# Side-chain replacements in a minibinder against an M15 family metallopeptidase

The target was an M15 family metallopeptidase from Micrococcales.

Target sequence: MTNKARPLSPIDWQPDDLDTVDVSVNRDGERMRHDAAAALHDMDAAAQREVGQGIQIISGFRSYQRQQALYGTYERRDGQAAADRYSSRPGHSEHQTGLACDINETQPPCELCNEFAHTGLGTWLQQNSWRFGFVQRYETGQEQTTGYMEEAWHYRYVGVPLASWMRQHDVHTLEKVFGLPDAPDYLRP

Starting binder: DDNYTPEERAESRRMKKLYSGMSKEALKYLYDIYREEKVDMSPVAEKAFIKEAEKRGVIPKSN

Modelled complex:
Amino acid sequence: MTNKARPLSPIDWQPDDLDTVDVSVNRDGERMRHDAAAALHDMDAAAQREVGQGIQIISGFRSYQRQQALYGTYERRDGQAAADRYSSRPGHSEHQTGLACDINETQPPCELCNEFAHTGLGTWLQQNSWRFGFVQRYETGQEQTTGYMEEAWHYRYVGVPLASWMRQHDVHTLEKVFGLPDAPDYLRP
Amino acid sequence: DDNYTPEERAESRRMKKLYSGMSKEALKYLYDIYREEKVDMSPVAEKAFIKEAEKRGVIPKSN
């Protein structure tokens, strides 16, 4: 688990159990940790049965080096203050854990946009992702705690027992589960 | 701990209540995240978490 105050340690850590994700659409061969990849596969199958919508994975695991390149592009384009609002500094991205994914329907009207929350699949995920051990990491109204605005496409695997508990007890952030302070911004410029 | 400030005692009570309300299986998944991702919890919250995990058999008790 990462946030703006908490990079991974070591900062370039990566998992050793990455599997290619088997969902309705995976154009770029995106990978996740073994258990998360299996869970996302099952969630895709359930979404197809229950709402007639397949899942496309846009992004799974991102290495420290990949995040460094991505963030650097945004920082050069928009400046650090802007880049910090919508991207993670290297070492601070949950994608580096191999347990986070960016997902859409198979033919989205816009890639990775919050209009996704109002689609059949987006609504279904909000109500059902816990059944497969996924939580929406960055919910509306949680930015003071998580440091990020709503990301309707961004899901984090935590396992079914923990995801179920969080839903049942109305717990919306991993920060609260660990008793961590709010992380609205980076500790250093 | 006996040296806790009032704020730390309140944190300790809150975190003990939170973890005692979790299933053993939920605690196990939380422990895996804590260990593998090296979540740097406050000393007060970490003590409450580790004590509950030990009590519930998620991890072995310390010697």
């Amino acid at each position: 688990m990462t946030n703006k105050a908490r990079p991974l340690s070591p900062i370039d850590w990566q998992p050793d159990d990455l599997d290619t994700v088997d969902v309705s659409v995976n154009r770029d061969g995106e990978r996740m940790r073994h258990d998360a990849a299996a869970a996302l596969h099952d969630m895709d199958a359930a979404a197809q049965r229950e709402v007639g919508q397949g899942i496309q994975i846009i992004s799974g695991f991102r290495s420290y080096q990949r995040q460094q390149a991505l963030y650097g592009t945004y920082e050069r384009r928009d400046g650090q203050a802007a880049a910090d609002r919508y991207s993670s500094r290297p070492g601070h991205s949950e994608h580096q854990t191999g347990l986070a994914c960016d997902i859409n329907e198979t033919q989205p009207p816009c890639e990775l946009c919050n209009e996704f929350a109002h689609t059949g699949l987006g609504t279904w995920l909000q109500q059902n992702s816990w059944r497969f051990g996924f939580v929406q990491r960055y919910e509306t109204g949680q930015e003071q705690t998580t440091g990020y605005m709503e990301e309707a496409w961004h899901y984090r695997y935590v396992g079914v027992p923990l995801a179920s508990w969080m839903r049942q007890h109305d717990v919306h952030t991993l920060e609260k589960v660990f008793g961590l302070p709010d992380a609205p911004d980076y500790l250093r410029p | 701990d006996d040296n806790y400030t009032p704020e730390e005692r309140a944190e300790s009570r809150r975190m003990k209540k939170l973890y005692s309300g979790m299933s053993k299986e939920a605690l196990k998944y939380l422990y895996d995240i804590y260990r593998e991702e090296k979540v740097d919890m406050s000393p007060v919250a970490e003590k409450a978490f580790i004590k509950e995990a030990e009590k519930r058999g998620v991890i072995p008790k310390s010697n």

All structures and effects described here were computed, not determined by experiment.

## Leu30Ile

Leu30, in the binder's second helix, lay against target Leu162, Val177 and Phe178. Leu30Ile rendered the binder far less potent in the prediction. Isoleucine reached the same residues, but binder Asp40 lost its backbone hydrogen bond to target Arg6. Branching so close to the backbone may have crowded the helix against the target.

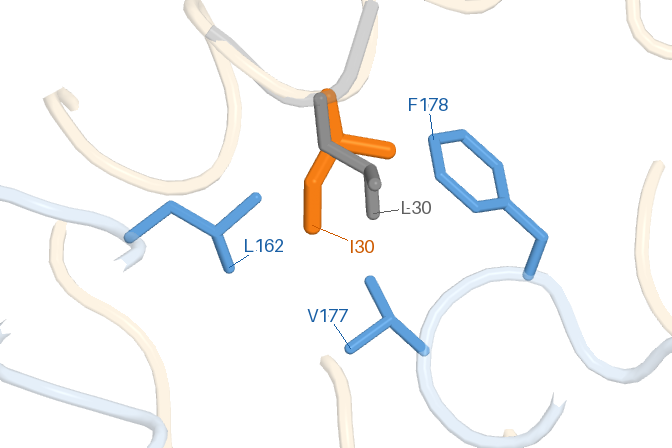
Leu30Ile beside target Leu162, Val177 and Phe178, with the old side chain gray, the new one orange and target residues blue. The close-ups each come from a single predicted structure, whose polar contacts are dashed; a bond that most other predictions lack is treated as absent in the text.

## Tyr34Ala

Further along that helix, Tyr34 only grazed target Phe178. Engineered into the parent sequence, Tyr34Ala greatly loosened predicted binding. Alanine also grazed Phe178, while the backbone hydrogen bond to target Arg6 shifted from binder Asp40 to Lys38. The ring may have supported the binder's following loop.

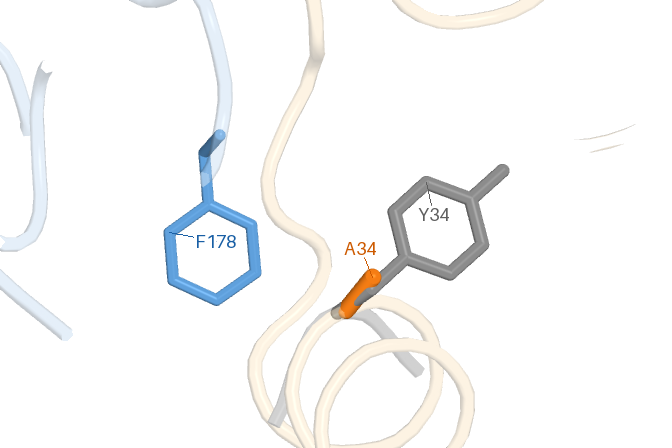
Tyr34Ala near target Phe178.

## Glu11Ser

Glu11, in the binder's first helix, brushed target Gly179. Glu11Ser appeared to impair modelled binding severely. Serine made no lasting contact, and binder Ala45 now met Gly179. These small changes did not explain so large a loss.

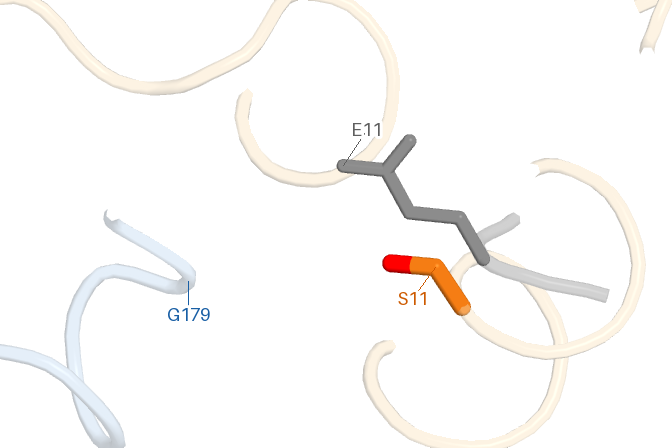
Glu11Ser near target Gly179.

## Met41Phe

Met41, in the loop after the binder's second helix, rested on target Phe178. Owing to Met41Phe, the complex was predicted to weaken sharply. The ring still met Phe178, and binder Ser42 gained hydrogen bonds to the target backbone, but binder Val39 lost target Leu180. The rigid ring probably displaced a loop that flexible methionine had suited.

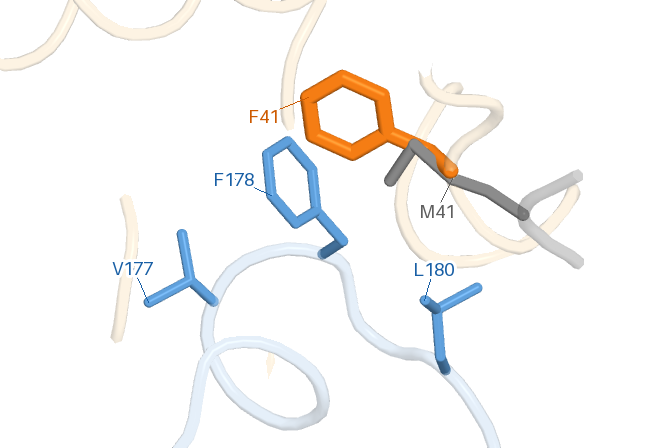
Met41Phe with target Val177, Phe178 and Leu180.

## Val39Asp

In the same loop, Val39 sat against target Phe178 and Leu180. Val39Asp rendered the binder far less potent in the model. The mutant could not be placed reliably on the target, plausibly because burying a carboxylate against nonpolar side chains is costly.

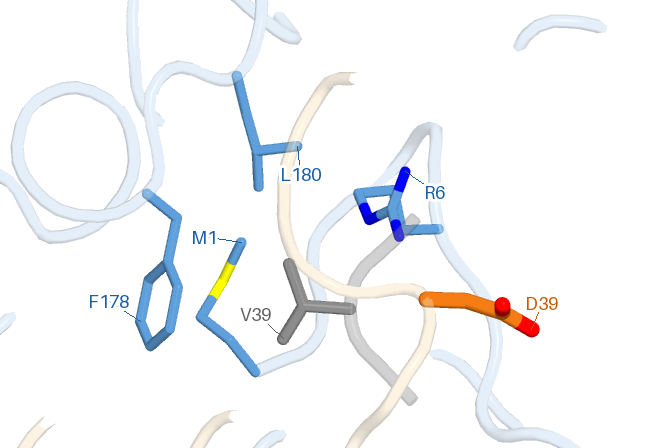
Val39Asp with target Phe178 and Leu180.

## Tyr29Asp

Tyr29, in the binder's second helix, covered target Gly159 and Pro161. Introducing Tyr29Asp tightened predicted binding, and this mutant became the parent sequence. Aspartate kept both contacts, reached target Leu162 and hydrogen-bonded to its backbone. Leu162 lies near the start of a helix, where free amide groups welcome a carboxylate, so the gain likely came from capping that helix.

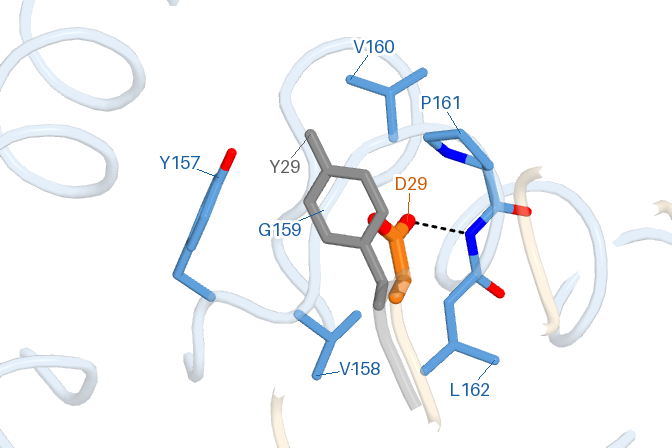
Tyr29Asp with target Gly159, Pro161 and Leu162.

## Ile33Glu

One turn on, binder Ile33 nestled against target Val158 and Phe178. Ile33Glu appeared to impair computed binding drastically. No trustworthy binding arrangement emerged. As at position 39, the likely trouble was a charge forced onto a hydrophobic patch.

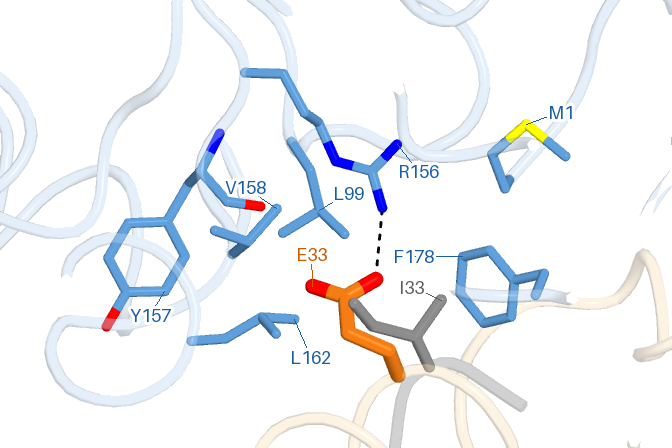
Ile33Glu with target Val158, Leu162 and Phe178.

## Leu30Ala

Binder Leu30 still touched target Leu162, Val177 and Phe178. With Leu30Ala, the modelled complex strengthened, and the replacement joined Asp29 in the parent sequence. Alanine retained only the Phe178 contact. A small side chain may have let the helix settle more comfortably, which would fit the crowding suspected for isoleucine, although that mutant still carried Tyr29.

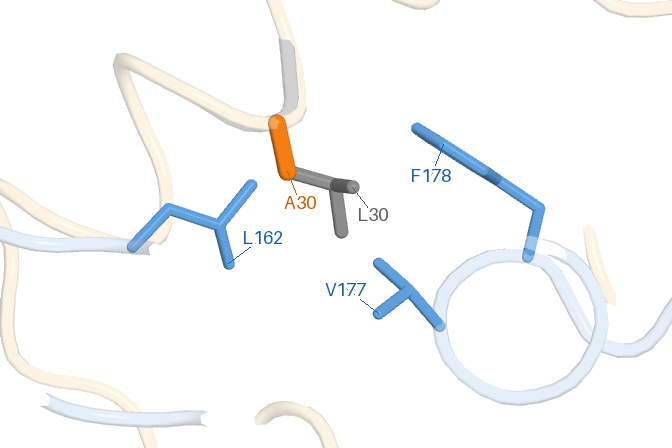
Leu30Ala with target Leu162, Val177 and Phe178.

## Ala26Asn

Ala26, early in the binder's second helix, contacted target Pro161 and Trp165. Ala26Asn rendered the binder less potent in the prediction. Asparagine kept Trp165 and hydrogen-bonded to the Pro161 backbone, but this apparently did not repay putting a larger, polar group into a snug nonpolar spot.

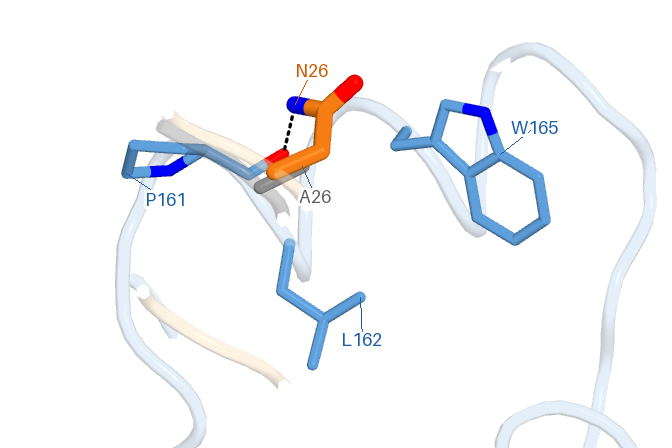
Ala26Asn with target Pro161, Leu162 and Trp165.

## Leu18Met

Leu18, in the binder's first helix, leaned on target Trp165. Built into the parent sequence, Leu18Met preserved predicted binding and was not carried forward. Methionine kept Trp165 and added target Val177, suggesting that either hydrophobic side chain covered this surface adequately.

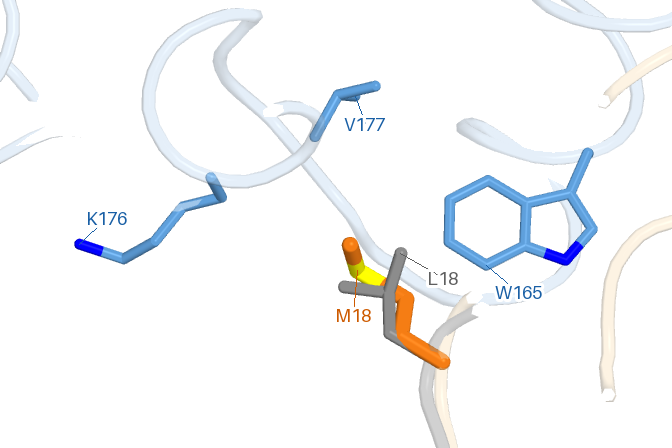
Leu18Met with target Trp165, Lys176 and Val177.

## Lys38Thr

Lys38, in the binder loop after the second helix, skimmed target Ser9 and Pro10. Lys38Thr appeared to have no real effect on modelled binding, and lysine stayed. Threonine made no persistent contact, so those glancing interactions probably contributed little.

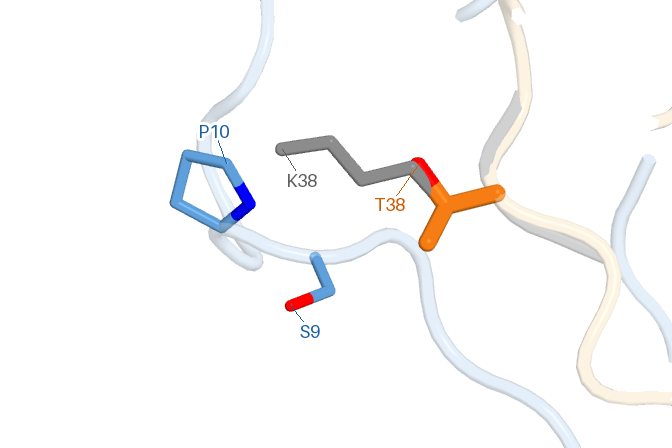
Lys38Thr near target Ser9 and Pro10.

## Glu37Phe

Glu37, ending the binder's second helix, formed a salt bridge with target Arg156 and a hydrogen bond to the backbone of target Met1. With Glu37Phe, the predicted complex held about as well as before, and the parent sequence was retained. The ring instead met target Leu8, Trp13, Thr97 and Leu99. Hydrophobic burial seemingly offset the lost polar bonds.

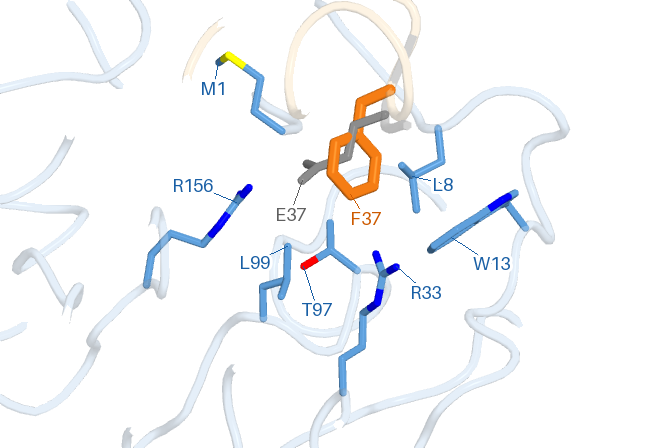
Glu37Phe with target Met1, Leu8, Trp13, Thr97, Leu99 and Arg156.

## Met15Phe

Met15, in the binder's first helix, lay over target Gly179. Met15Phe rendered the binder less potent in the model. Phenylalanine touched the same glycine, so the contacts did not explain the loss. Perhaps a stiff ring followed the target backbone less well.

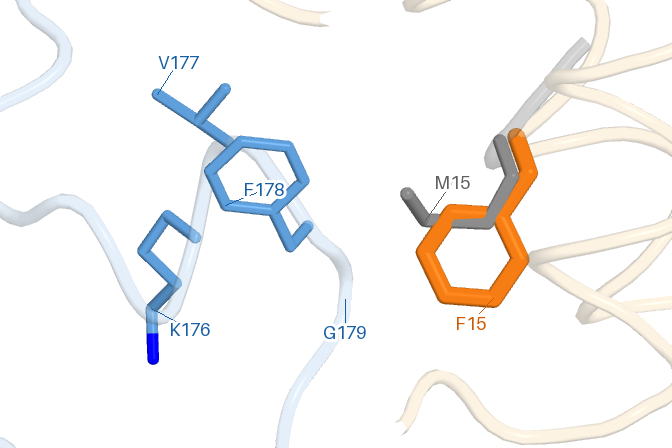
Met15Phe with target Val177, Phe178 and Gly179.

## Tyr19Trp

A turn later, binder Tyr19 hydrogen-bonded to the backbone of target Val177. Engineered into the parent sequence, Tyr19Trp left predicted binding essentially unchanged and was not adopted. Tryptophan kept that bond and added contact with target Phe178. Its indole NH presumably stood in for the tyrosine hydroxyl.

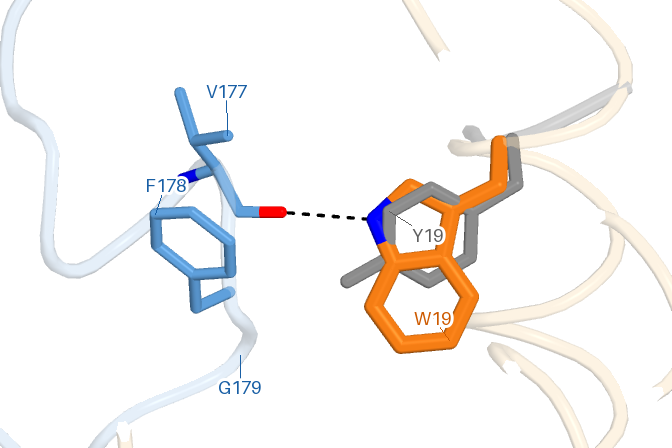
Tyr19Trp with target Val177, Phe178 and Gly179.

## Met22Leu

Met22, in the loop between the binder's first two helices, rested against target Trp165. Met22Leu appeared to impair computed binding, so methionine stayed. Leucine also touched Trp165, leaving the cause unclear, though an unbranched, sulfur-containing chain may have fitted the indole better.

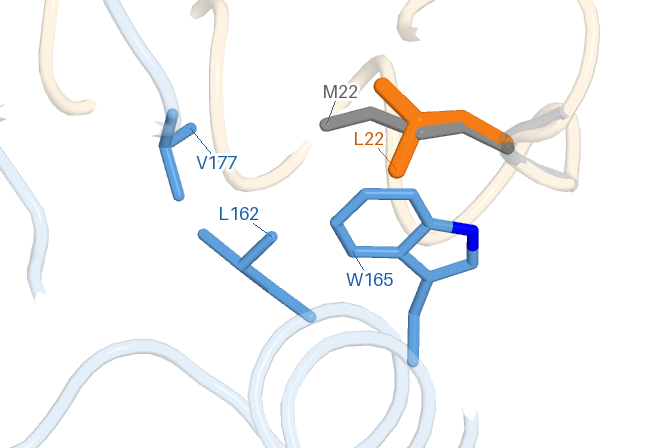
Met22Leu with target Leu162, Trp165 and Val177.

## The resulting binder and the target's preferences

The best design carried Tyr29Asp + Leu30Ala. It was predicted to bind far better than the starting binder, with a confidently modelled interface.

Final binder: DDNYTPEERAESRRMKKLYSGMSKEALKDAYDIYREEKVDMSPVAEKAFIKEAEKRGVIPKSN

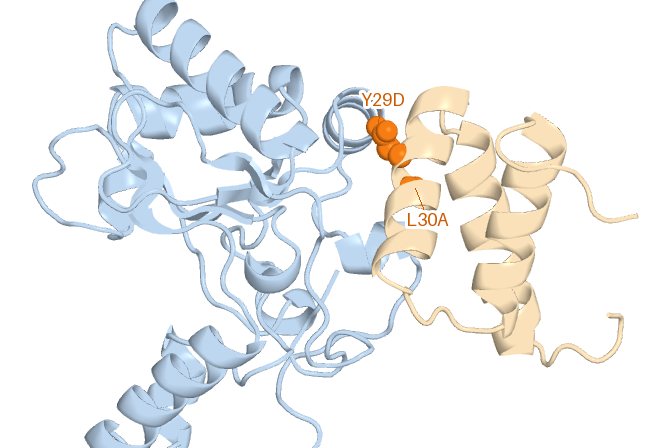
The whole final complex, with the target pale blue, the binder pale orange and the side chains at replaced positions 29 and 30 as orange spheres.

The predictions favored a close fit over the target's nonpolar surface around Pro161, Trp165 and Phe178. On the binder, that meant alanine at 26 and 30, hydrophobic Ile33 and Val39, and flexible methionines at 15, 22 and 41. Polar groups were favored where they met the target backbone without crowding: aspartate at 29 for Leu162, and an aromatic hydrogen-bond donor, tyrosine or tryptophan, at 19 for Val177.

There was latitude at binder position 18 (leucine or methionine), 37 (glutamate or phenylalanine) and 38 (lysine or threonine). The models argued against acidic residues at 33 or 39, isoleucine at 30, asparagine at 26, phenylalanine at 15 or 41, and leucine at 22. They also favored keeping Glu11 and Tyr34, whose shortening was costly even though both scarcely reached the target.